Scientist: The target is the cAMP-binding protein from Synechocystis described as a catabolite gene activator and regulatory subunit of cAMP-dependent protein kinase. Its sequence, possibly a single domain, is: MTSIMMNTVQAYGKTVEKNYKAGEVIFHEGAVELCMFGVLEGEVEMTLQGKFIETIGAGGIFGIGAIVHSDHQRASTAIAKTDCTLVAMDREHFLFVVHETPMFALEVIQNYSDRYRSLKAVYEKAITE

The starting design is a 63-residue minibinder: MMSEEEKREIIRLVVRMARYLARDLSFFIEENFEDAESEEYKLIGEVARRFLSSARKLIRRMA

Here is the predicted structure of the unmutated complex.
Amino acid sequence: MTSIMMNTVQAYGKTVEKNYKAGEVIFHEGAVELCMFGVLEGEVEMTLQGKFIETIGAGGIFGIGAIVHSDHQRASTAIAKTDCTLVAMDREHFLFVVHETPMFALEVIQNYSDRYRSLKAVYEKAITE
Amino acid sequence: MMSEEEKREIIRLVVRMARYLARDLSFFIEENFEDAESEEYKLIGEVARRFLSSARKLIRRMA
């Protein structure tokens, strides 16, 4: 089921569908880019210094940090865990949609909440194993 | 089975990532909600700021 967030991105965006094969790097930690991604199909793995941190599946978004952070750098490496179909949206269009659509703005905050929940789970697993 | 060194490294990276996300959220709030005119965006900004405060507390517990 495609999320409301993904429908909004596709409807409003100058979005580009991008296809990745399992194992392909979507972006590297430290790269300077001004786009975010949504996952239409597949799973994306976020790693930091070669270590798994989280998985983002269909309906999820990632890469917002480079859009909002003043240095526009990727905080982590994103790798296609499976074959993936993604959509990309640049900074200008992302901010336009945030400003025009209160529900989308709220869903961005929900995305941060979901990512904290995932990070907490990784933390808890590490302290108990 | 992870060694104690491996556990500490994973925790360090999780904390580092959590700090990046908190910084990103702070920039997002500042750019989009600091001077919000509509009541909807004012309310969303309040939710975001409270979440940021909670996120920072969580980071301190993990660090």

How does it sit on the target?

Colleague: The structures here, and every verdict on whether a mutation helps or harms binding, are computed rather than measured. The binder lays two helices against the target. On the first, Met17 meets target Leu119, Leu21 and Leu25 lean on target Tyr112, and Phe28 nestles among target Val68, Phe94, Val98 and Val108. On the second, Tyr41 hydrogen-bonds to the target backbone, while Phe51 lies against target Tyr112, Ser113 and Tyr116.

Scientist: With that as the parent sequence, what does p.Val14Ile do?

Colleague: Predicted affinity falls. In the first helix, isoleucine keeps valine's contacts with target Leu119 and Val122 and adds Tyr123. Other contacts disappear, including the salt bridge from binder Arg23 to target Asp71, so the extra bulk may shift the helix.

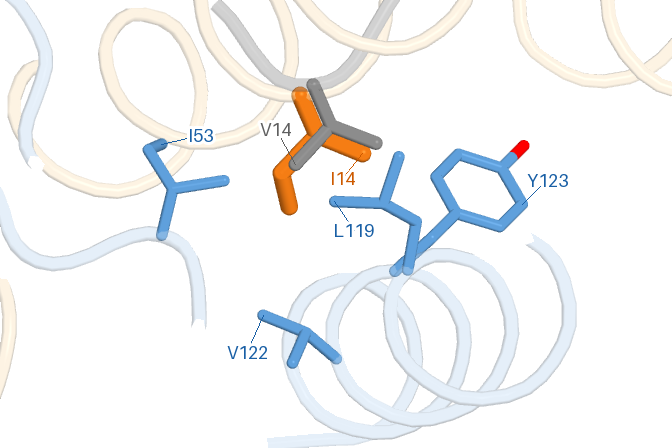
The p.Val14Ile site, with the old side chain gray, the new one orange, and target Leu119, Val122 and Tyr123 blue. The close-ups each come from a single predicted structure, whose polar contacts are dashed; only those that persist from model to model count as bonds in the text.

Scientist: What about p.Leu25Tyr?

Colleague: Predicted binding is greatly reduced. Leucine rests against target Tyr112, whereas the tyrosine variant cannot be placed reliably. There may be too little room for a ring.

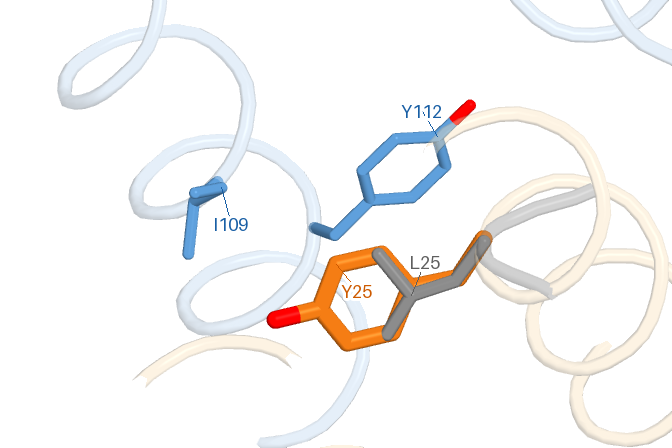
Mutation p.Leu25Tyr beside target Ile109 and Tyr112.

Scientist: And p.Lys7Glu, early in the first helix?

Colleague: Predicted binding is essentially unchanged. Lysine touches target Ala126 and Glu129, hydrogen-bonding to the latter's backbone. Glutamate loses that bond and sits by Glu129 despite their like charges, which suggests a forgiving edge. The parent sequence keeps lysine.

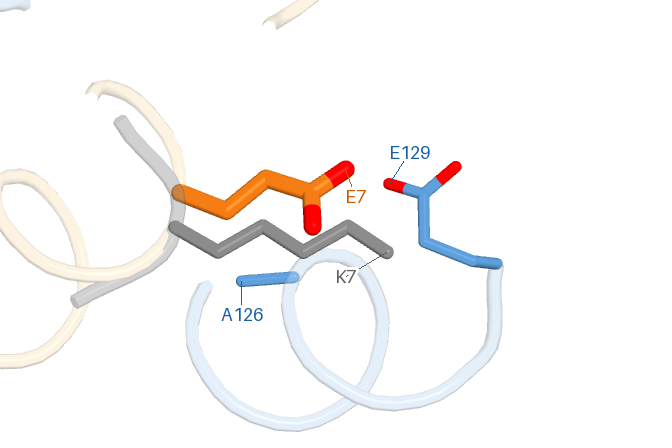
Mutation p.Lys7Glu with target Ala126 and Glu129.

Scientist: How does p.Tyr20Asn with p.Phe27Leu fare?

Colleague: Predicted affinity rises, and this becomes the parent sequence. Both smaller side chains keep their target partners: Ala75 for Asn20, Val68 and His69 for Leu27. Along the same helix, binder Leu13 gains target Ile53, and binder Met17 gains target Met46 and Leu48, though some other contacts lapse. Less bulk may let the helix settle differently, but neither mutation can be credited alone.

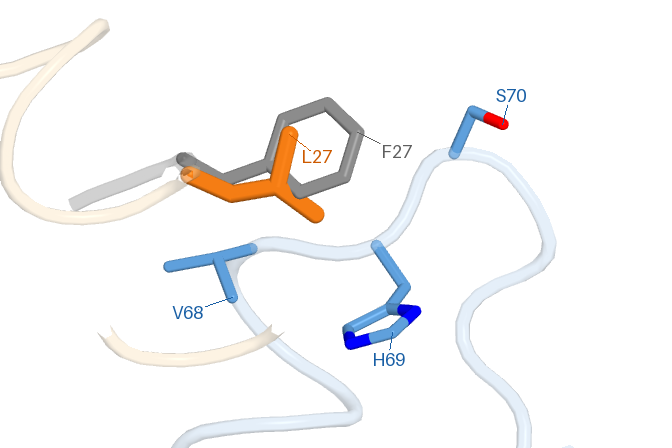
Mutation p.Phe27Leu with target Val68, His69 and Ser70.

Scientist: What happens with p.Glu40Arg?

Colleague: Predicted affinity decreases sharply. In the second helix, glutamate lies against target Pro102; with arginine, no dependable arrangement emerges. Charge or length could matter, but that contact does not explain so large an effect.

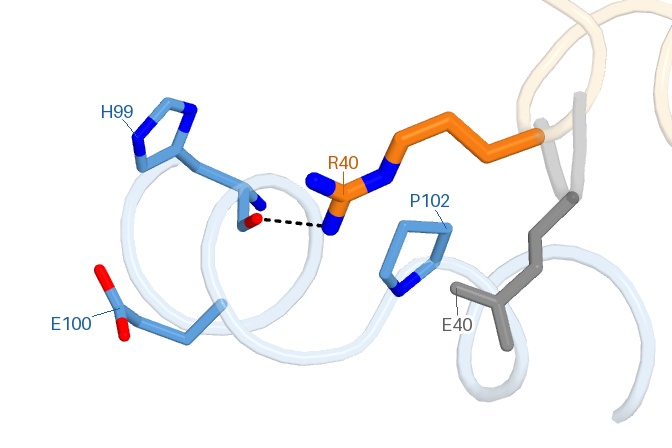
Mutation p.Glu40Arg near target His99, Glu100 and Pro102.

Scientist: And p.Met17Gln?

Colleague: The variant is much less likely to bind, by the model. Methionine sits among target Met46, Leu48, Ile53 and Leu119. Glutamine gains a hydrogen bond to target Glu54 but loses Met46, and binder Leu25 parts from target Tyr112. The new bond probably cannot repay the cost of putting a polar amide in hydrophobic surroundings.

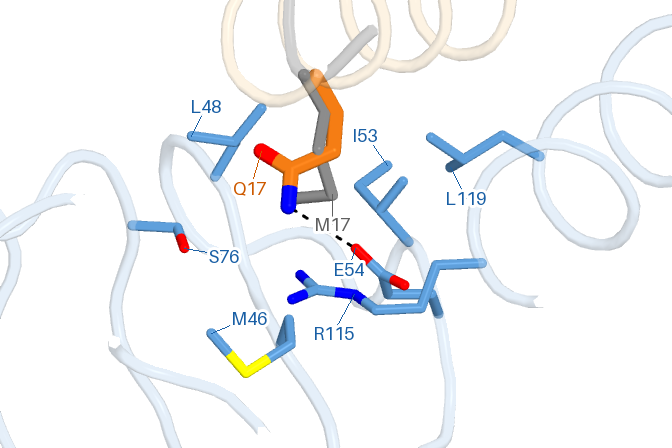
Mutation p.Met17Gln among target Met46, Leu48, Ile53, Glu54 and Leu119.

Scientist: What does p.Arg16Glu do next door?

Colleague: Predicted affinity holds about level. Arginine's salt bridge to target Glu29 gives way to a hydrogen bond with target Gln49, while contact with target Leu48 persists. The exchange may roughly balance, and it is not carried forward.

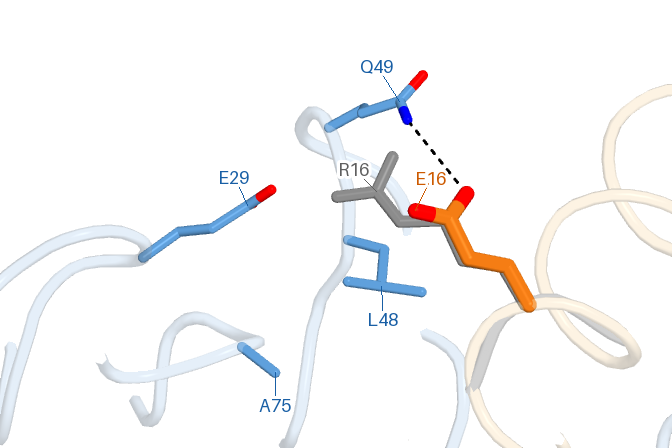
Mutation p.Arg16Glu with target Glu29, Leu48 and Gln49.

Scientist: How about p.Tyr41Ala?

Colleague: It is predicted to diminish binding greatly. Tyrosine hydrogen-bonds to the backbone of target Val98, His99 and Thr101, and presses against Val98, His99 and Pro102. Alanine makes no lasting contact, so the binder seems to lose an anchor that combines packing with polar bonds.

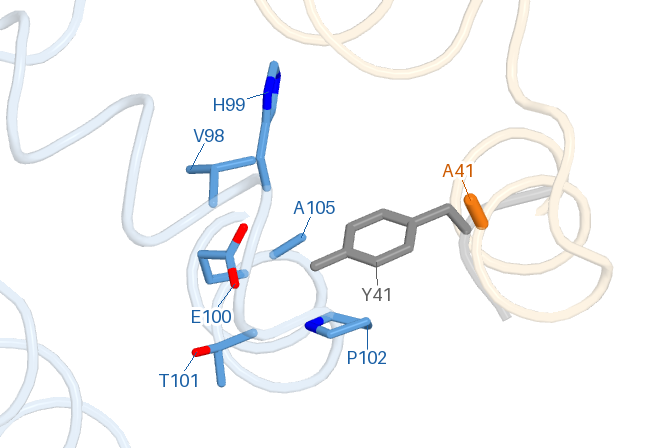
Mutation p.Tyr41Ala facing target Val98, His99, Thr101 and Pro102.

Scientist: What comes of the step pairing p.Met1His with p.Asp24Ser?

Colleague: Predicted binding stays about the same, and neither is kept. Binder position 1 has no stable target contact either way. In the first helix, Asp24 touches target Gly65 and Tyr112 and hydrogen-bonds to target His69. Serine touches His69 and bonds to Tyr112 instead, so a negative charge appears dispensable here.

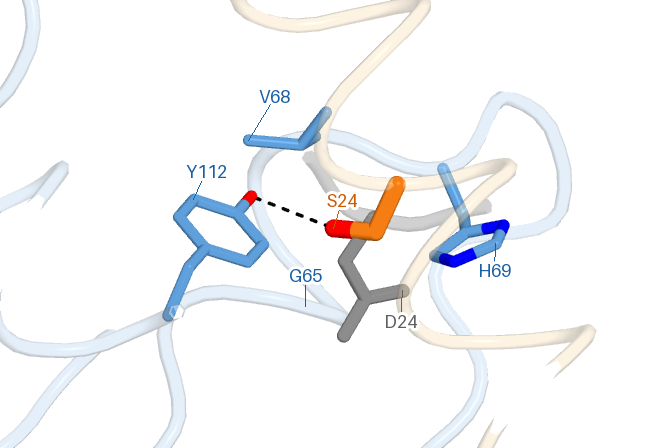
Mutation p.Asp24Ser with target Gly65, His69 and Tyr112.

Scientist: And p.Tyr41Gly with p.Met62Leu?

Colleague: Predicted affinity falls steeply. At the end of the second helix, Leu62 retains methionine's contact with target Tyr123, but Gly41 gives up all of tyrosine's bonds and packing. Given the alanine result, position 41 is the likelier cause.

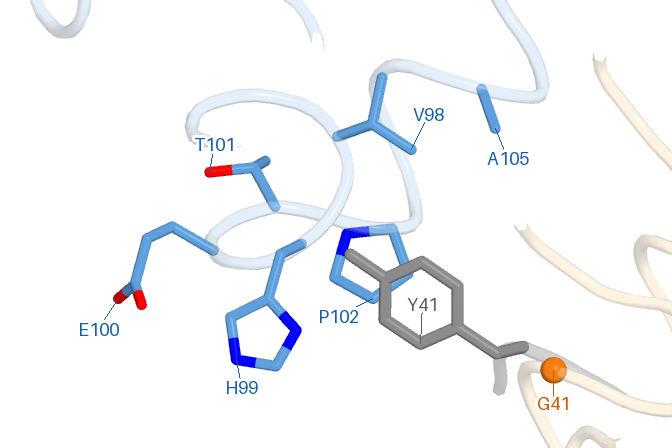
Mutation p.Tyr41Gly opposite target Val98, His99, Thr101 and Pro102.

Scientist: What does p.Asp24Leu do?

Colleague: Predicted binding is severely reduced. Aspartate fits beside target Gly65, His69 and Tyr112, while leucine yields no trustworthy placement of the binder. Since serine is tolerated, the site probably suits a small side chain that can hydrogen-bond.

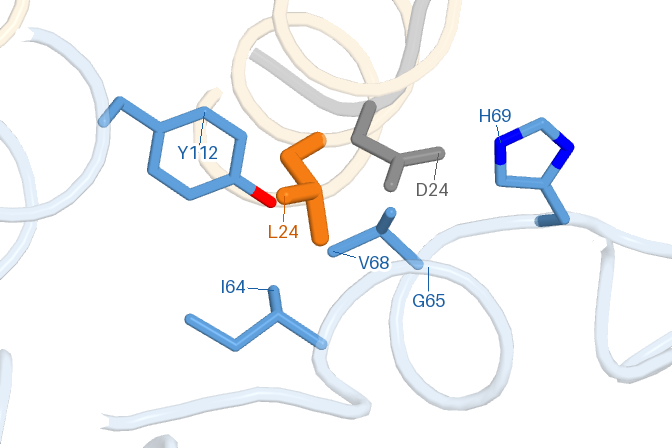
Mutation p.Asp24Leu, laid onto the earlier design's pose, with target Gly65, His69 and Tyr112.

Scientist: How do p.Leu21Val and p.Glu40Tyr fare together?

Colleague: By the model, this design is far less likely to bind. In the parent sequence, Leu21 reaches target Tyr112, Arg115 and Tyr116, and Glu40 meets target Pro102. The variant's position is too uncertain to read contacts from. Valine may be too short, but position 40 is also sensitive, so either mutation could be responsible.

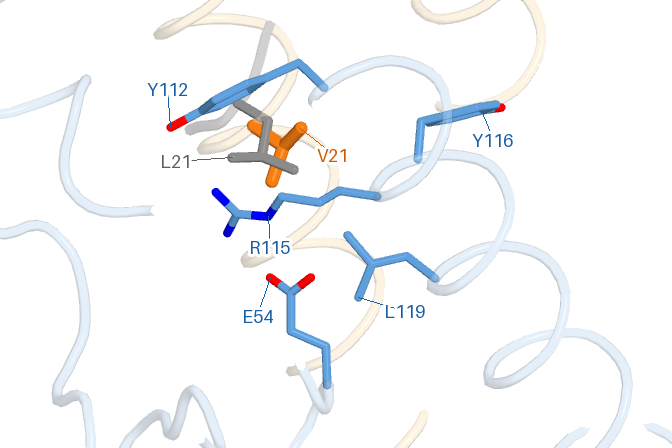
Mutation p.Leu21Val with target Tyr112, Arg115 and Tyr116.

Scientist: What about p.Tyr41Asp with p.Ala55Gly?

Colleague: Predicted affinity decreases. Asp41 only grazes target Pro102, without tyrosine's backbone bonds, and Gly55 scarcely reaches target Tyr116, where alanine rests. Glycine may also loosen the second helix, though the two effects cannot be separated.

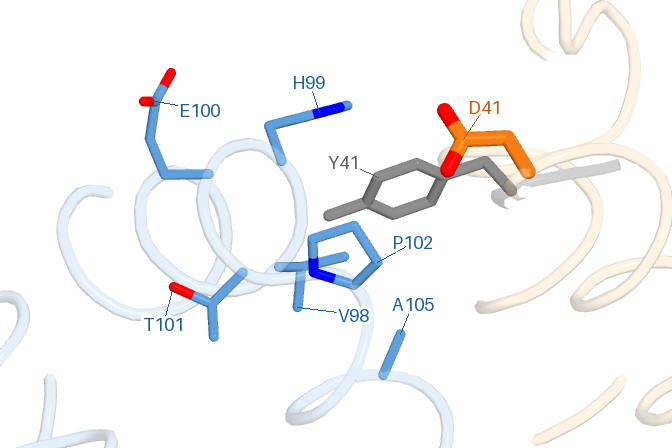
Mutation p.Tyr41Asp near target Val98, His99 and Pro102.

Scientist: And p.Asn20Tyr with p.Leu25Asp?

Colleague: The pair is predicted to diminish binding heavily. Binder Asn20 and Leu25 meet target Ala75 and Tyr112 respectively, but the variant has no convincing bound structure. The starting design accommodates Tyr20, so suspicion falls mainly on replacing a hydrophobic contact with a charge at position 25.

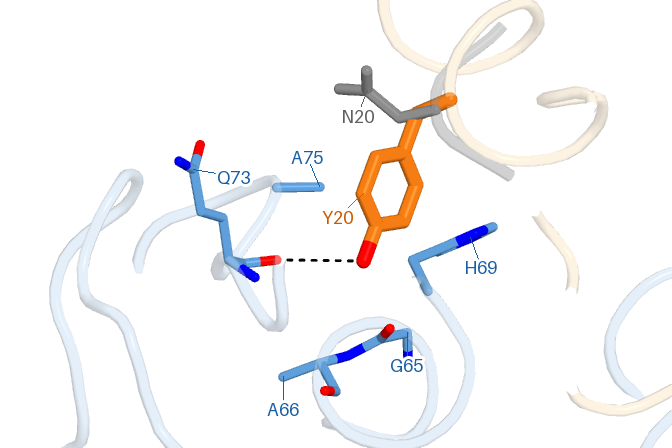
Mutation p.Asn20Tyr with target His69, Gln73 and Ala75.

Scientist: What follows from p.Phe28Val with p.Tyr41Trp?

Colleague: Predicted affinity falls a long way. Val28 merely brushes target Ile64, Val68 and Val98, apparently underfilling phenylalanine's hydrophobic pocket. Trp41 lies against target Thr101, Pro102 and Ala105 but lacks tyrosine's hydrogen bonds. The salt bridge from binder Glu31 to target Arg91 also goes. Both mutations could contribute.

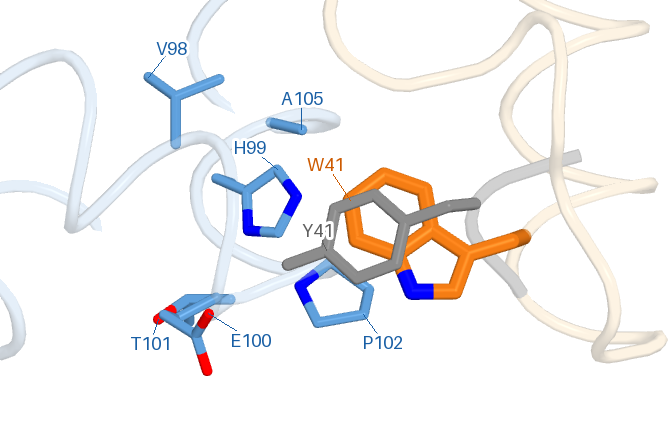
Mutation p.Tyr41Trp beside target Thr101, Pro102 and Ala105.

Scientist: How does p.Leu58Glu do in the second helix?

Colleague: Predicted binding is about unchanged. Leucine's contact with target Lys120 becomes a salt bridge, and glutamate also hydrogen-bonds to target Tyr116. That tyrosine, however, loses its bonds to the backbone of binder Ala18 and Ala22, which may cancel the gain. Leucine stays.

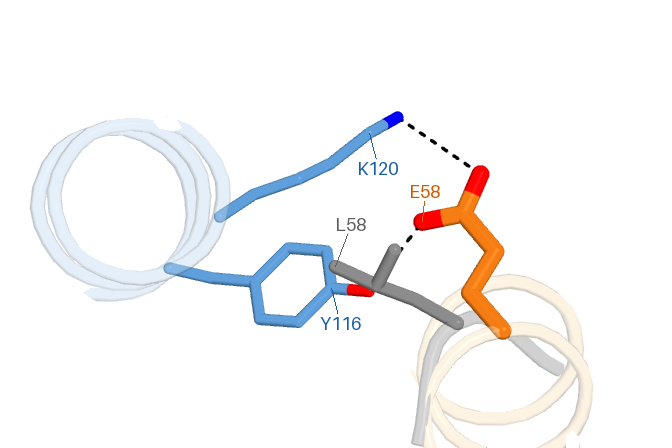
Mutation p.Leu58Glu with target Tyr116 and Lys120.

Scientist: And the step combining p.Asp24Ser with p.Asn32Phe?

Colleague: Predicted affinity hardly moves, so the parent sequence stands. Ser24 again bonds to target Tyr112. Late in the first helix, Phe32 keeps asparagine's contacts with target Val98 and His99 and adds Phe94 and Leu95, but forfeits the hydrogen bond to His99. Broader hydrophobic contact brings no evident net gain in this pairing.

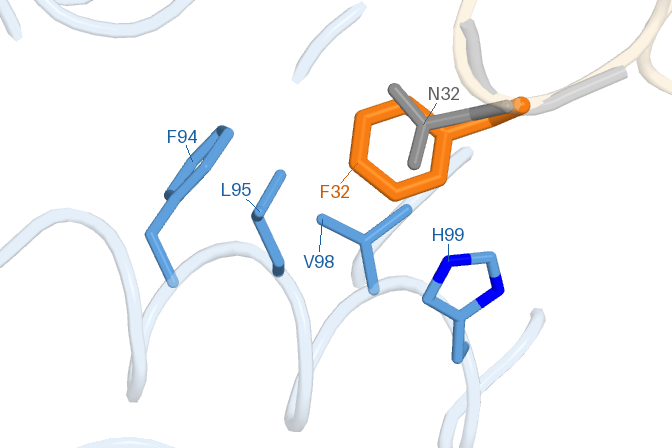
Mutation p.Asn32Phe among target Phe94, Leu95, Val98 and His99.

Scientist: What about p.Asp24Tyr with p.Val47Leu?

Colleague: Predicted binding is strongly reduced. In the second helix, Val47 only skims target Leu106, whereas Asp24 sits against target Gly65 and Tyr112. The variant cannot be positioned with confidence. Crowding at position 24 would agree with the leucine result there, although p.Val47Leu may contribute.

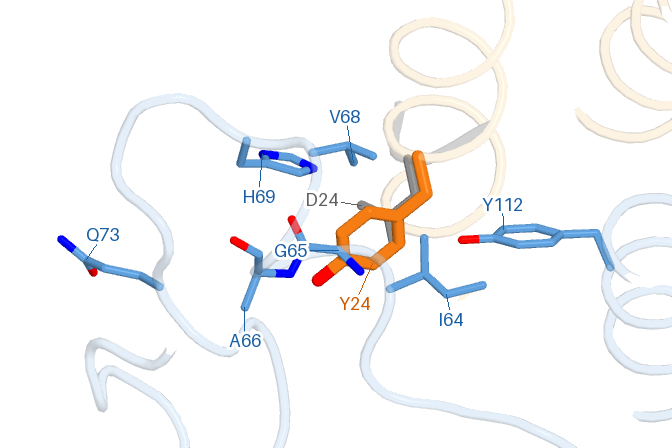
Mutation p.Asp24Tyr, laid onto the earlier design's pose, with target Gly65, His69 and Tyr112.

Scientist: What does p.Phe51Val do?

Colleague: Predicted affinity increases, and the mutation joins the parent sequence. By this stage, binder Phe51 contacts only target Ser113. Valine keeps that contact and adds target Ile109, even as binder Asp24 loses its bond to target His69 and binder Ile59 leaves target Tyr116. A compact, branched side chain may fit this face of the target helix better.

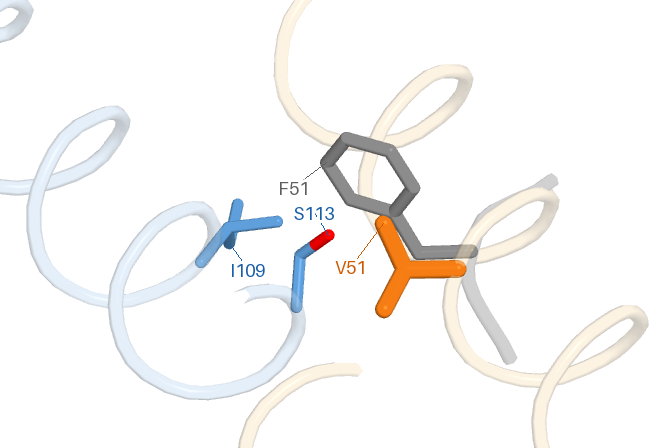
Mutation p.Phe51Val with target Ile109 and Ser113.

Scientist: Which design is best overall?

Colleague: The one carrying p.Tyr20Asn, p.Phe27Leu and p.Phe51Val. Its predicted binding is greatly improved over the start, and its interface is modelled with confidence. Its sequence is: MMSEEEKREIIRLVVRMARNLARDLSLFIEENFEDAESEEYKLIGEVARRVLSSARKLIRRMA

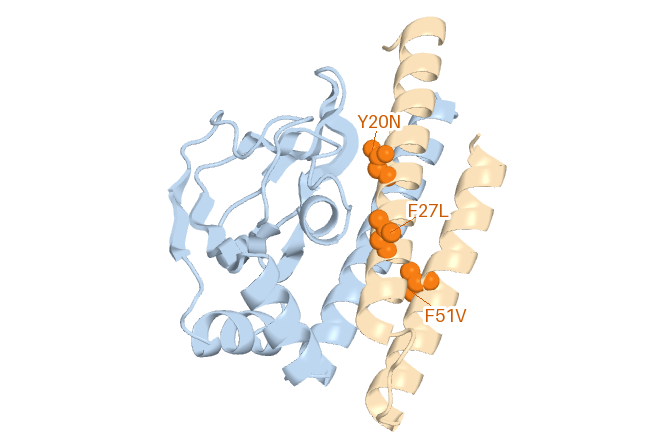
The whole final complex, with the target pale blue, the binder pale orange, and the side chains changed by p.Tyr20Asn, p.Phe27Leu and p.Phe51Val as orange spheres.

Scientist: So what does this target want from a binder?

Colleague: The predictions favor a hydrophobic face on the first helix, with Met17 in the patch around target Leu48 and Leu119, and Leu25 against target Tyr112. Binder Leu21 and Phe28 also look worth keeping, though the evidence comes from paired mutations. On the second helix, they favor Tyr41, which both packs and bonds to the target backbone, and Glu40, for less clear reasons.

Smaller side chains are favored at certain binder sites: valine at 51, and asparagine at 20 together with leucine at 27. Position 24 suits a small polar residue such as aspartate or serine. Positions 7, 16 and 58 accept glutamate with little predicted change. The model argues against bulk at 24, a polar amide at 17, a large ring or probably a charge at 25, arginine at 40, and giving up Tyr41. Even isoleucine for Val14 lowers predicted affinity, so an added contact has to be weighed against what the rest of the interface loses.